The target is flagellum biosynthesis repressor protein FlbT 1 from Alsobacter metallidurans: MRVDAGEVPVSFVLELKHHEVAYVGRAVLRNEGDRARITIDGHVPILREKEFMDPLTAKSPAENLYVAIQEMYLSGSDDAAGDFFSASRKLLSSLPHAQEPVSQLTNLVLTQEMSKALKVARTLIHLEGKSA

The starting binder is a nanobody, numbered sequentially along its chain: QVQLVESGGGSVQAGGSLRLSCAASGSTSSISFMAWFRQAPGKGREGVAVIGDITFDRDAVKGRFTISQDNAKNTLYLQMNSLKPEDTAMYYCAAWAYDSSYDSGGARGSTGYWGQGTQVTVSS

Predicted starting complex, target first:
Amino acid sequence: MRVDAGEVPVSFVLELKHHEVAYVGRAVLRNEGDRARITIDGHVPILREKEFMDPLTAKSPAENLYVAIQEMYLSGSDDAAGDFFSASRKLLSSLPHAQEPVSQLTNLVLTQEMSKALKVARTLIHLEGKSA
Amino acid sequence: QVQLVESGGGSVQAGGSLRLSCAASGSTSSISFMAWFRQAPGKGREGVAVIGDITFDRDAVKGRFTISQDNAKNTLYLQMNSLKPEDTAMYYCAAWAYDSSYDSGGARGSTGYWGQGTQVTVSS
């Protein structure tokens, strides 16, 4: 989804299966009941369970890129930007043909389009796996 | 520890030029990346340009701003040409370093350092 002009519309619908989680900022939201439909009003970072990467399992440069973006997104802080740049350097060293998508990704990160950046980083993880 | 001090901000008419400087001191040999960020009133902080092992040019400033570095003086520069009113912002120098004295039981990434900012105002 394109995000050109600052803030996303403030109403977000979240559907969770039994025991499924979502990450809302630094909080974890877990559905303990039957399938739930939740509306979230406000400007808060949200990741669904399948979109979250456990930092302890990230191994590759592309996975480390994803984790750095994820941290900046959920925390609202630029502190992980250095980790993002370091992982980018390592990725381009091992996969030089990823230069264009890494450039696209860097532009998204530096303009605070973190949700789009996570989607691009996910495709880089896939590309990295195919080059193995 | 790294300290960053920006200078060179000021007021200028549209179409004009400014050169920002950022003097780095302290443990500067550990710096891996340096960058300029800016923050306009009512907006989030955004990256302008990065220098290090990767190159980044923002579309909005492409061809008008040039980032450079003088390693002998530990100084980062931003040459800003063809300035527009929308370039009005507080400009920040940033640097990231790996601290080899890290001693925790967990993983630790780079440490970020930021200057105090220098104001650039472009009038139409």

The site is mostly helical. One stretch of the target runs from acidic Asp78 and Asp79 through Gly82, Asp83 and Phe85 to Arg89, and another carries Thr106, Asn107 and Leu110. The nanobody meets it with its binding loops, CDR1, CDR2 and CDR3, and part of its framework.

All structures and outcomes here are computed predictions, untested by experiment. Each mutant is made from and compared with the template, the best design so far. Mutations are always in the binder.

## I54Y and S104P

Ile54 in CDR2 rests on target Ser88, while Ser104 in CDR3 has no steady partner. What follows from I54Y with S104P?

Predicted affinity rises, and both mutations enter the template. Tyr54 reaches target Arg89 as well as Ser88, while Pro104 makes no lasting contact. CDR3 also gains hydrogen bonds to target Asn64 and Asp83. The aromatic ring may offer arginine a broader surface, and proline may stiffen the loop, but their effects cannot be separated.

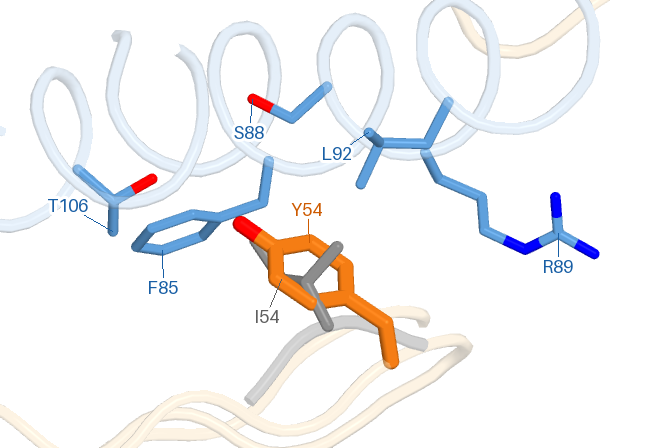
I54Y, with the old side chain gray, the new one orange, and target Phe85, Ser88, Arg89, Leu92 and Thr106 blue. These views use one predicted model apiece and draw its polar contacts as dashes; the discussion ignores those that don't recur across predictions.

## F56Y and G112R

Phe56 in CDR2 lies across target Ser103, Thr106, Asn107 and Leu110; Gly112 in CDR3 has no steady contact. How do F56Y and G112R fare together?

The mutant scores far below the template. Tyr56 keeps the packing and hydrogen-bonds to target Asn107, and Arg112 forms salt bridges with target Asp78 and Asp79. Hydrogen bonds to target Gln112 and Ala58 disappear elsewhere, but the contacts do not readily explain so large a fall.

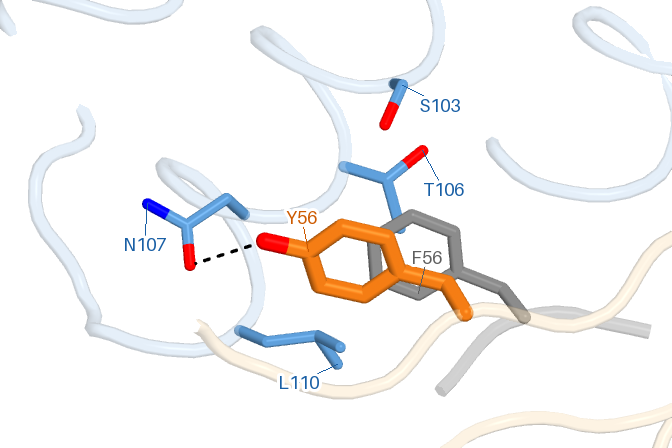
F56Y beside target Ser103, Thr106, Asn107 and Leu110.

## F56R

What happens when F56R alone replaces the ring lying between target Ser103 and Leu110?

Predicted affinity falls steeply, and the binder can no longer be placed reliably. A flexible, charged side chain is probably a poor substitute for a flat ring on this partly nonpolar surface.

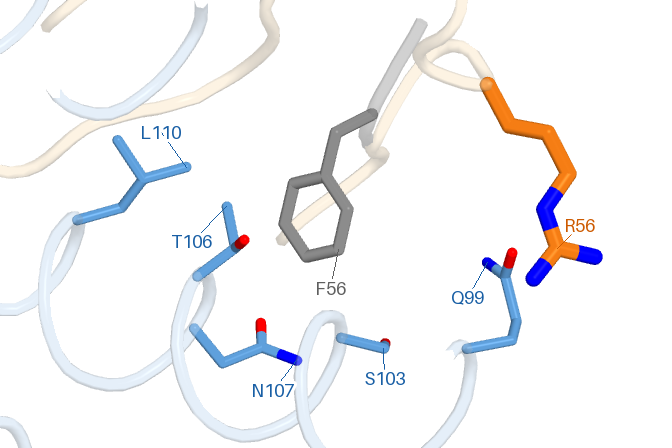
F56R overlaid on the template's pose, with target Gln99, Ser103, Thr106, Asn107 and Leu110.

## G109L

Gly109 in CDR3 hydrogen-bonds through its backbone to target Asp83. What does G109L do?

It increases predicted affinity and joins the template. Leu109 only grazes target Asp83, but binder Trp96 gains a hydrogen bond to the target's Asp78 backbone and packing against Asp79, and binder Tyr98 now hydrogen-bonds to target Ser86. Leucine restricts the backbone more than glycine does, so the benefit may come from how the loop settles.

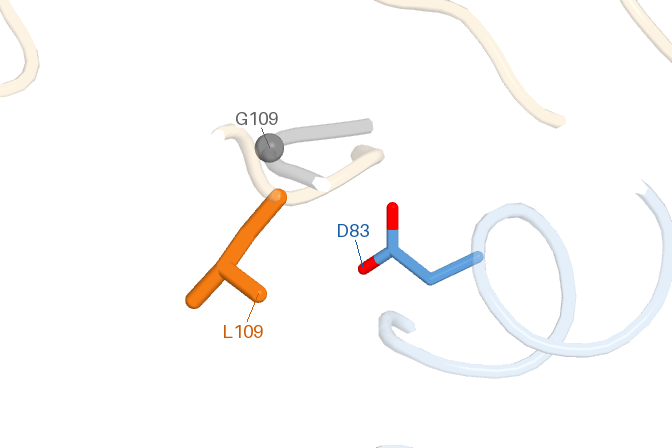
G109L next to target Asp83.

## G112N

In this template, the backbone of Gly112 hydrogen-bonds to target Asp79. How does G112N compare?

Predicted affinity decreases sharply, and no dependable binding arrangement emerges. The close approach to the target's acidic loop may leave too little room for asparagine.

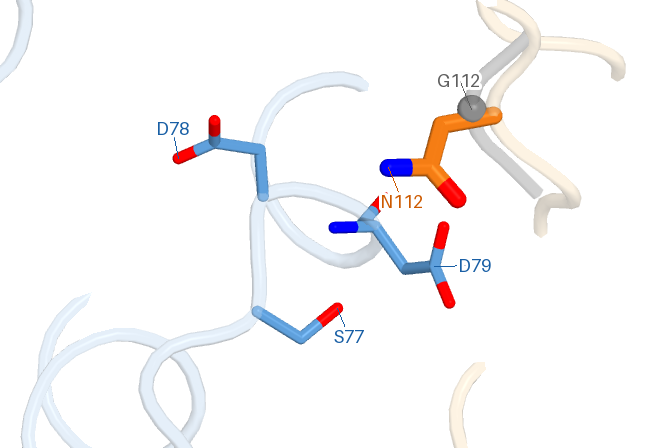
G112N overlaid on the template's pose, with target Ser77, Asp78 and Asp79.

## D53T and S110G

Asp53 in CDR2 forms a salt bridge with target Arg89. Ser110 in CDR3 sits against target Gly82 and hydrogen-bonds with Asp79 and Asp83. Where do D53T and S110G leave the design?

It scores far below the template. Thr53 and Gly110 hardly reach those partners, and the binder shifts on the target. Losing the charge pair, losing the serine hydroxyl, or both could be responsible.

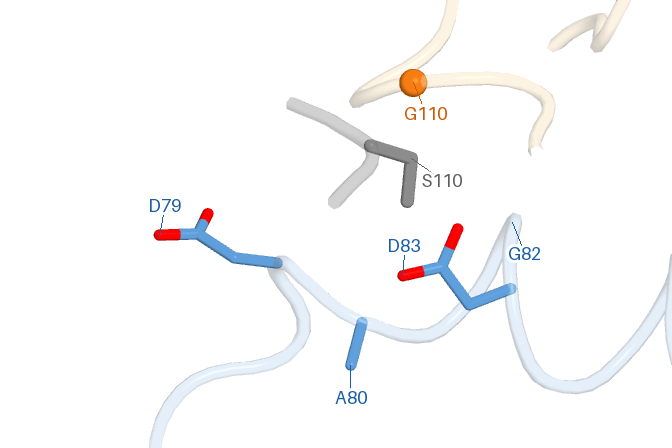
S110G with target Asp79, Ala80, Gly82 and Asp83.

## L109N and S110T

Leu109 brushes target Asp83, and Ser110 bonds to the target backbone at Asp79 and Asp83. What is the effect of L109N with S110T?

Predicted affinity falls. Both new residues hydrogen-bond to target Asp83, but binder positions 96, 110 and 112 all lose contacts with target Asp79. The loop seems to trade away its hold on one aspartate for the other, though neither mutation can be blamed alone.

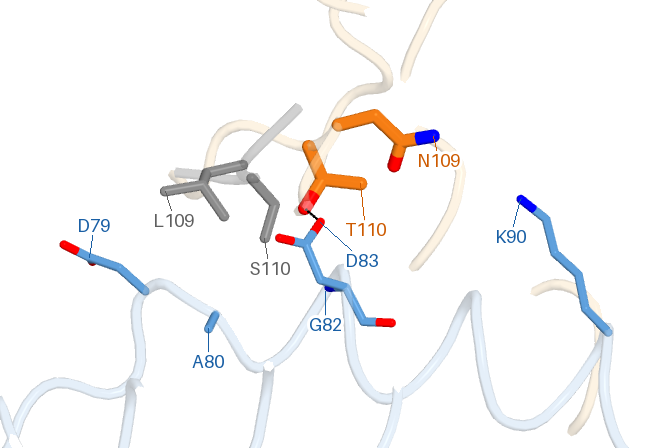
L109N and S110T among target Asp79, Ala80, Gly82, Asp83 and Lys90.

## F33W, A107P, S110T and G112A

Phe33 in CDR1 lies on target Phe85 and Ser86. In CDR3, Ala107 has no steady partner, Ser110 meets target Asp79, Gly82 and Asp83, and Gly112 bonds to target Asp79. What comes of combining F33W, A107P, S110T and G112A?

Predicted affinity increases, and this mutant becomes the template. Trp33 extends the packing to target Gly82 and hydrogen-bonds to Ser86. Pro107 settles against target Pro55, Asn64 and Val67, Thr110 bonds to target Asp83, and Ala112 rests on target Asp79. The added nonpolar contact plausibly helps, but no single mutation can take the credit.

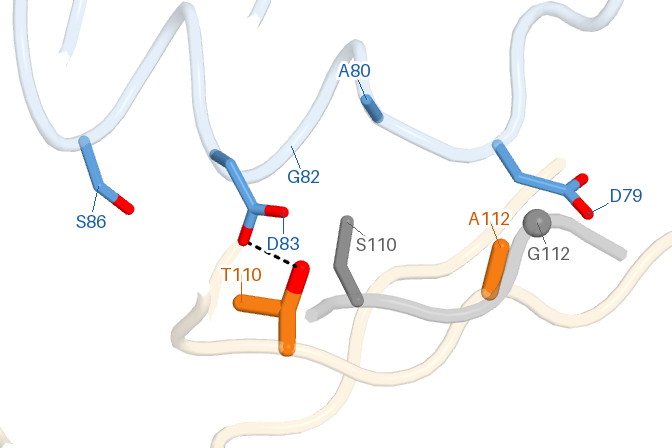
S110T and G112A with target Asp79, Ala80, Gly82, Asp83 and Ser86.

## F56L

Phe56 still covers target Ser103, Thr106, Asn107 and Leu110. How does the design respond to F56L?

The mutant scores below the template. Leu56 retains only a faint contact with target Thr106. Hydrophobicity alone appears insufficient, probably because branched leucine cannot span the helix face as a ring does.

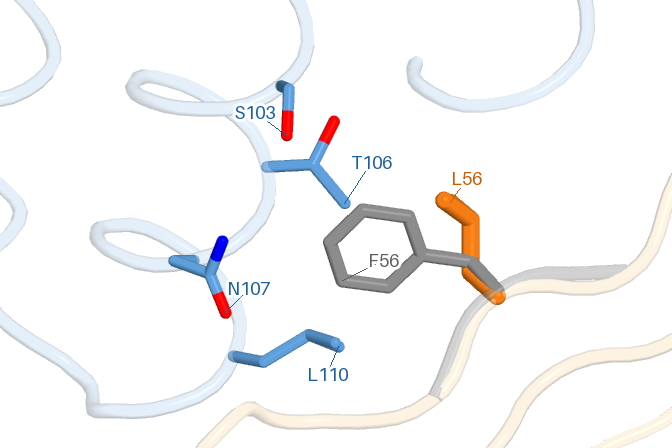
F56L facing target Ser103, Thr106, Asn107 and Leu110.

## D59N and A112K

Asp59 in CDR2 hydrogen-bonds to target Asn107 through both backbone and side chain, and Ala112 touches target Asp79. What do D59N and A112K bring?

They bring a large decrease in predicted affinity, with no trustworthy placement of the binder. Lysine would complement the nearby target aspartates in charge, yet arginine and asparagine at binder position 112 also accompany steep falls. That suggests a size limit, although D59N may contribute.

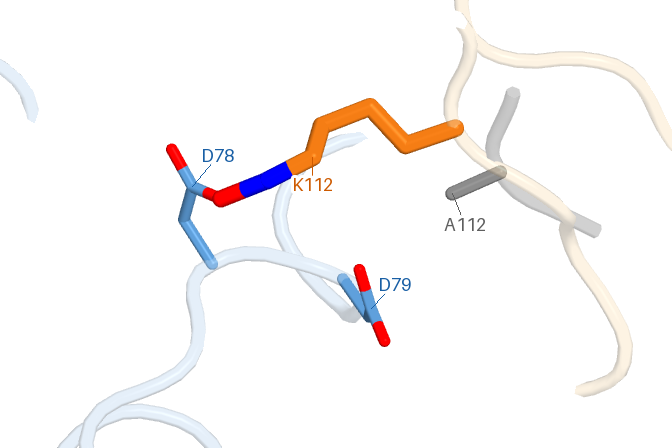
A112K near target Asp78 and Asp79.

## F56H

F56H puts a smaller, polar ring where Phe56 meets target Ser103, Thr106, Asn107 and Leu110. How does it score?

Predicted affinity is about unchanged, and the template keeps Phe56. His56 lies against target Ser103 and Thr106 and hydrogen-bonds to Asn107, perhaps offsetting its lost contact with Leu110. Set beside leucine, this suggests that a flat ring matters more here than hydrophobicity.

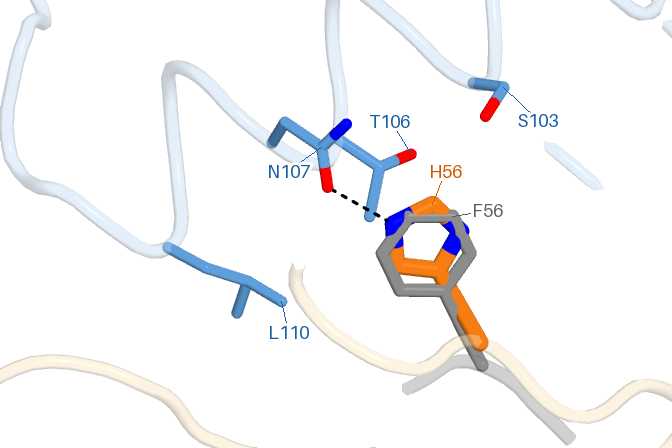
F56H alongside target Ser103, Thr106, Asn107 and Leu110.

## F56Y, G106V, R108P and T110E

Phe56 occupies its patch around target Thr106. In CDR3, the Gly106 backbone bonds to target Asn64, while Arg108 grazes target Asp83 and Thr110 hydrogen-bonds to it. What results from F56Y, G106V, R108P and T110E?

This mutant scores far below the template and has no reliable pose. Glu110 may be repelled by target Asp83, and valine or proline may distort the loop. Tyrosine at 56 again comes with other mutations, so its own effect remains unknown.

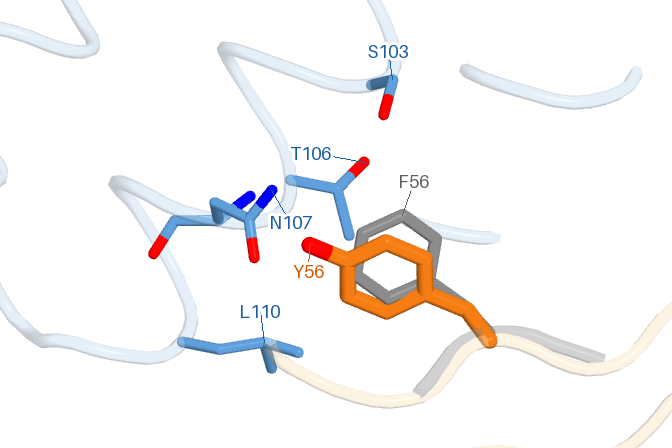
F56Y overlaid on the template's pose, with target Ser103, Thr106, Asn107 and Leu110.

## R108S

Arg108 makes only glancing contact with target Asp83. What does R108S change?

Predicted affinity decreases. Ser108 gains a hydrogen bond to target Lys90, but binder Gly105 and Gly106 lose their backbone bonds to target Asn64, and binder Pro107 leaves target Pro55. Arginine may therefore support the loop shape that positions its neighbors.

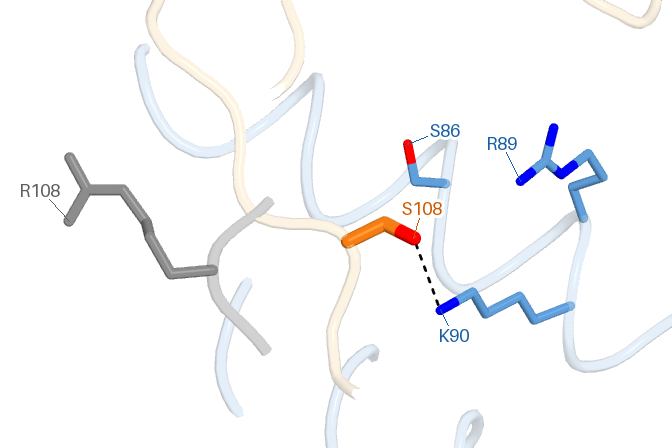
R108S, with the template overlaid on the mutant's pose, near target Ser86, Arg89 and Lys90.

## V50I, D59V, W96V and G106N

Val50 in CDR2 touches target Phe85 and Leu110. Trp96 in CDR3 covers target Ala81, Gly82 and Phe85 and bonds to the Asp79 backbone. Asp59 and Gly106 bond to target Asn107 and Asn64, respectively. How do V50I, D59V, W96V and G106N perform?

Predicted affinity falls a long way, leaving the binder's position uncertain. Valine can reproduce neither tryptophan's broad surface nor aspartate's side-chain hydrogen bond, so W96V and D59V are plausible causes, though neither is isolated.

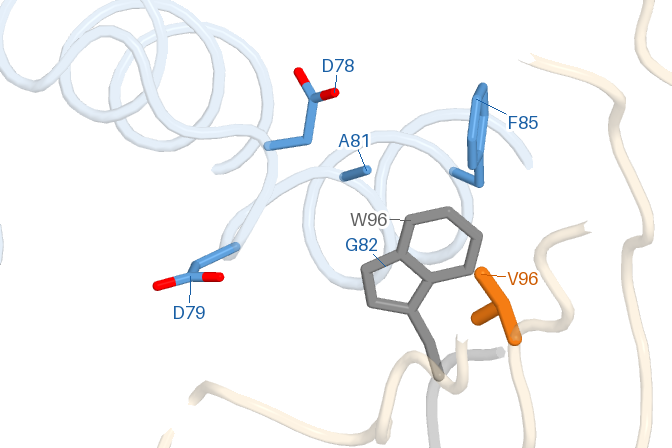
W96V with target Asp78, Asp79, Ala81, Gly82 and Phe85.

## W33Y and G106N

Trp33 contacts target Gly82, Phe85 and Ser86, and Gly106 bonds to target Asn64. Where does a mutant with W33Y and G106N stand?

It scores about level with the template, which is retained. Tyr33 preserves the packing and hydrogen-bonds to the backbone of target Ser86. Asn106 has no steady contact, and binder Pro107 leaves target Asn64 and Val67. New packing by binder Phe37 and Tyr54 may compensate.

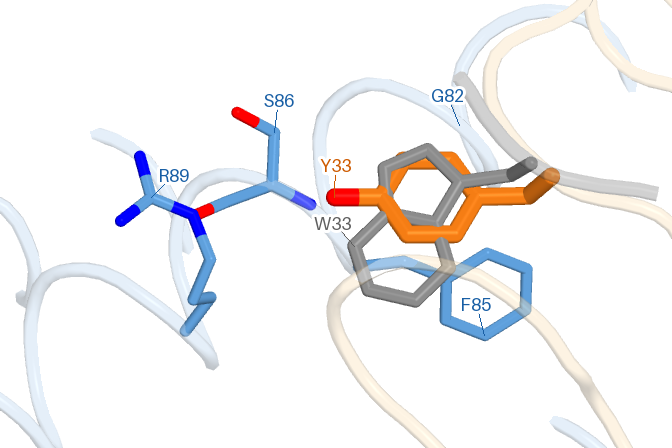
W33Y beside target Gly82, Phe85, Ser86 and Arg89.

## D53N

Asp53 now lies against target Arg89 without a salt bridge. What happens with D53N?

Predicted affinity falls, although Asn53 keeps that contact. The two side chains have similar shapes, so the negative charge probably helps near arginine even without a direct bridge. Contacts also rearrange in CDR3, which may play a part.

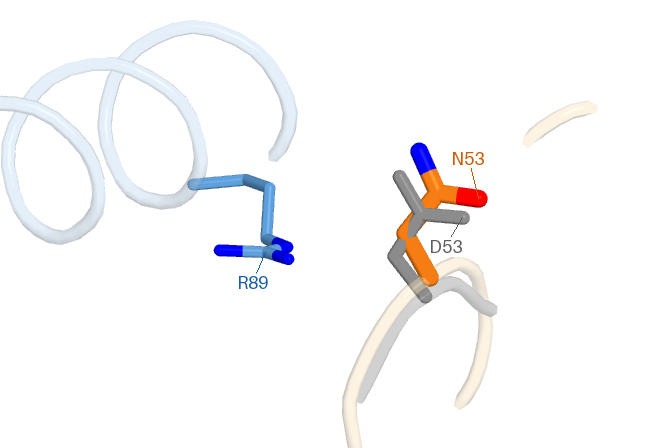
D53N next to target Arg89.

## F56N

F56N offers an amide to the partners of Phe56, target Ser103, Thr106, Asn107 and Leu110. What is the result?

The mutant scores far below the template, and no convincing complex is predicted. Asparagine can hydrogen-bond as histidine does but lacks the ring, which again points to aromatic packing.

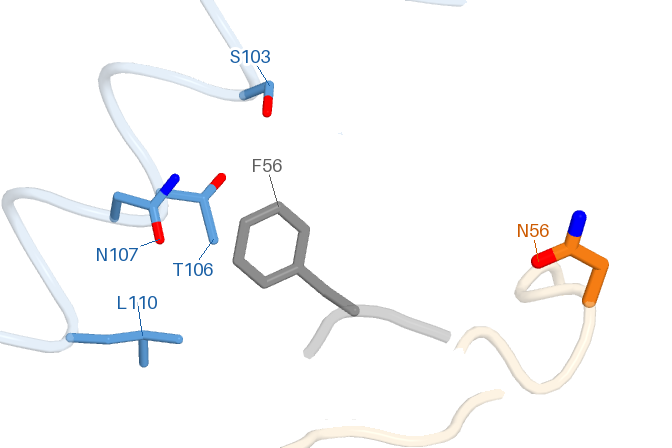
F56N overlaid on the template's pose, with target Ser103, Thr106, Asn107 and Leu110.

## What the predictions favor

The best design carries F33W, I54Y, S104P, A107P, G109L, S110T and G112A. Its predicted affinity is far above that of the start, and its interface is modelled with confidence.

Its sequence is: QVQLVESGGGSVQAGGSLRLSCAASGSTSSISWMAWFRQAPGKGREGVAVIGDYTFDRDAVKGRFTISQDNAKNTLYLQMNSLKPEDTAMYYCAAWAYDSSYDPGGPRLTTAYWGQGTQVTVSS

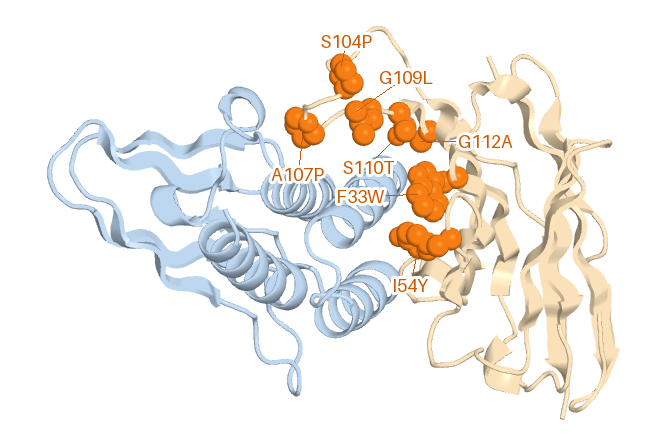
The final complex, with the target pale blue, the binder pale orange and side chains that differ from the start as orange spheres.

The predictions favor aromatic side chains against the target's helices. The clearest case is binder position 56, where phenylalanine or histidine suits the surface around target Thr106. Around target Gly82 and Phe85, the leading designs use Trp96 and either tryptophan or tyrosine at 33. Target Arg89 is met by binder Tyr54 and Asp53, with the acid preferred to its amide, while binder Asp59 hydrogen-bonds to target Asn107.

In CDR3, shape appears to count as much as direct contact. The favored loop has Pro107 against target Pro55 and Val67, then Arg108 and Leu109, serine or threonine at 110 bonding to target Asp83, and glycine or alanine at 112 beside target Asp79. Several of these preferences rest on combined mutations and are less certain.

The predictions argue against leucine, asparagine or arginine at binder position 56, serine at 108, and larger side chains at 112, even those whose charge complements the target.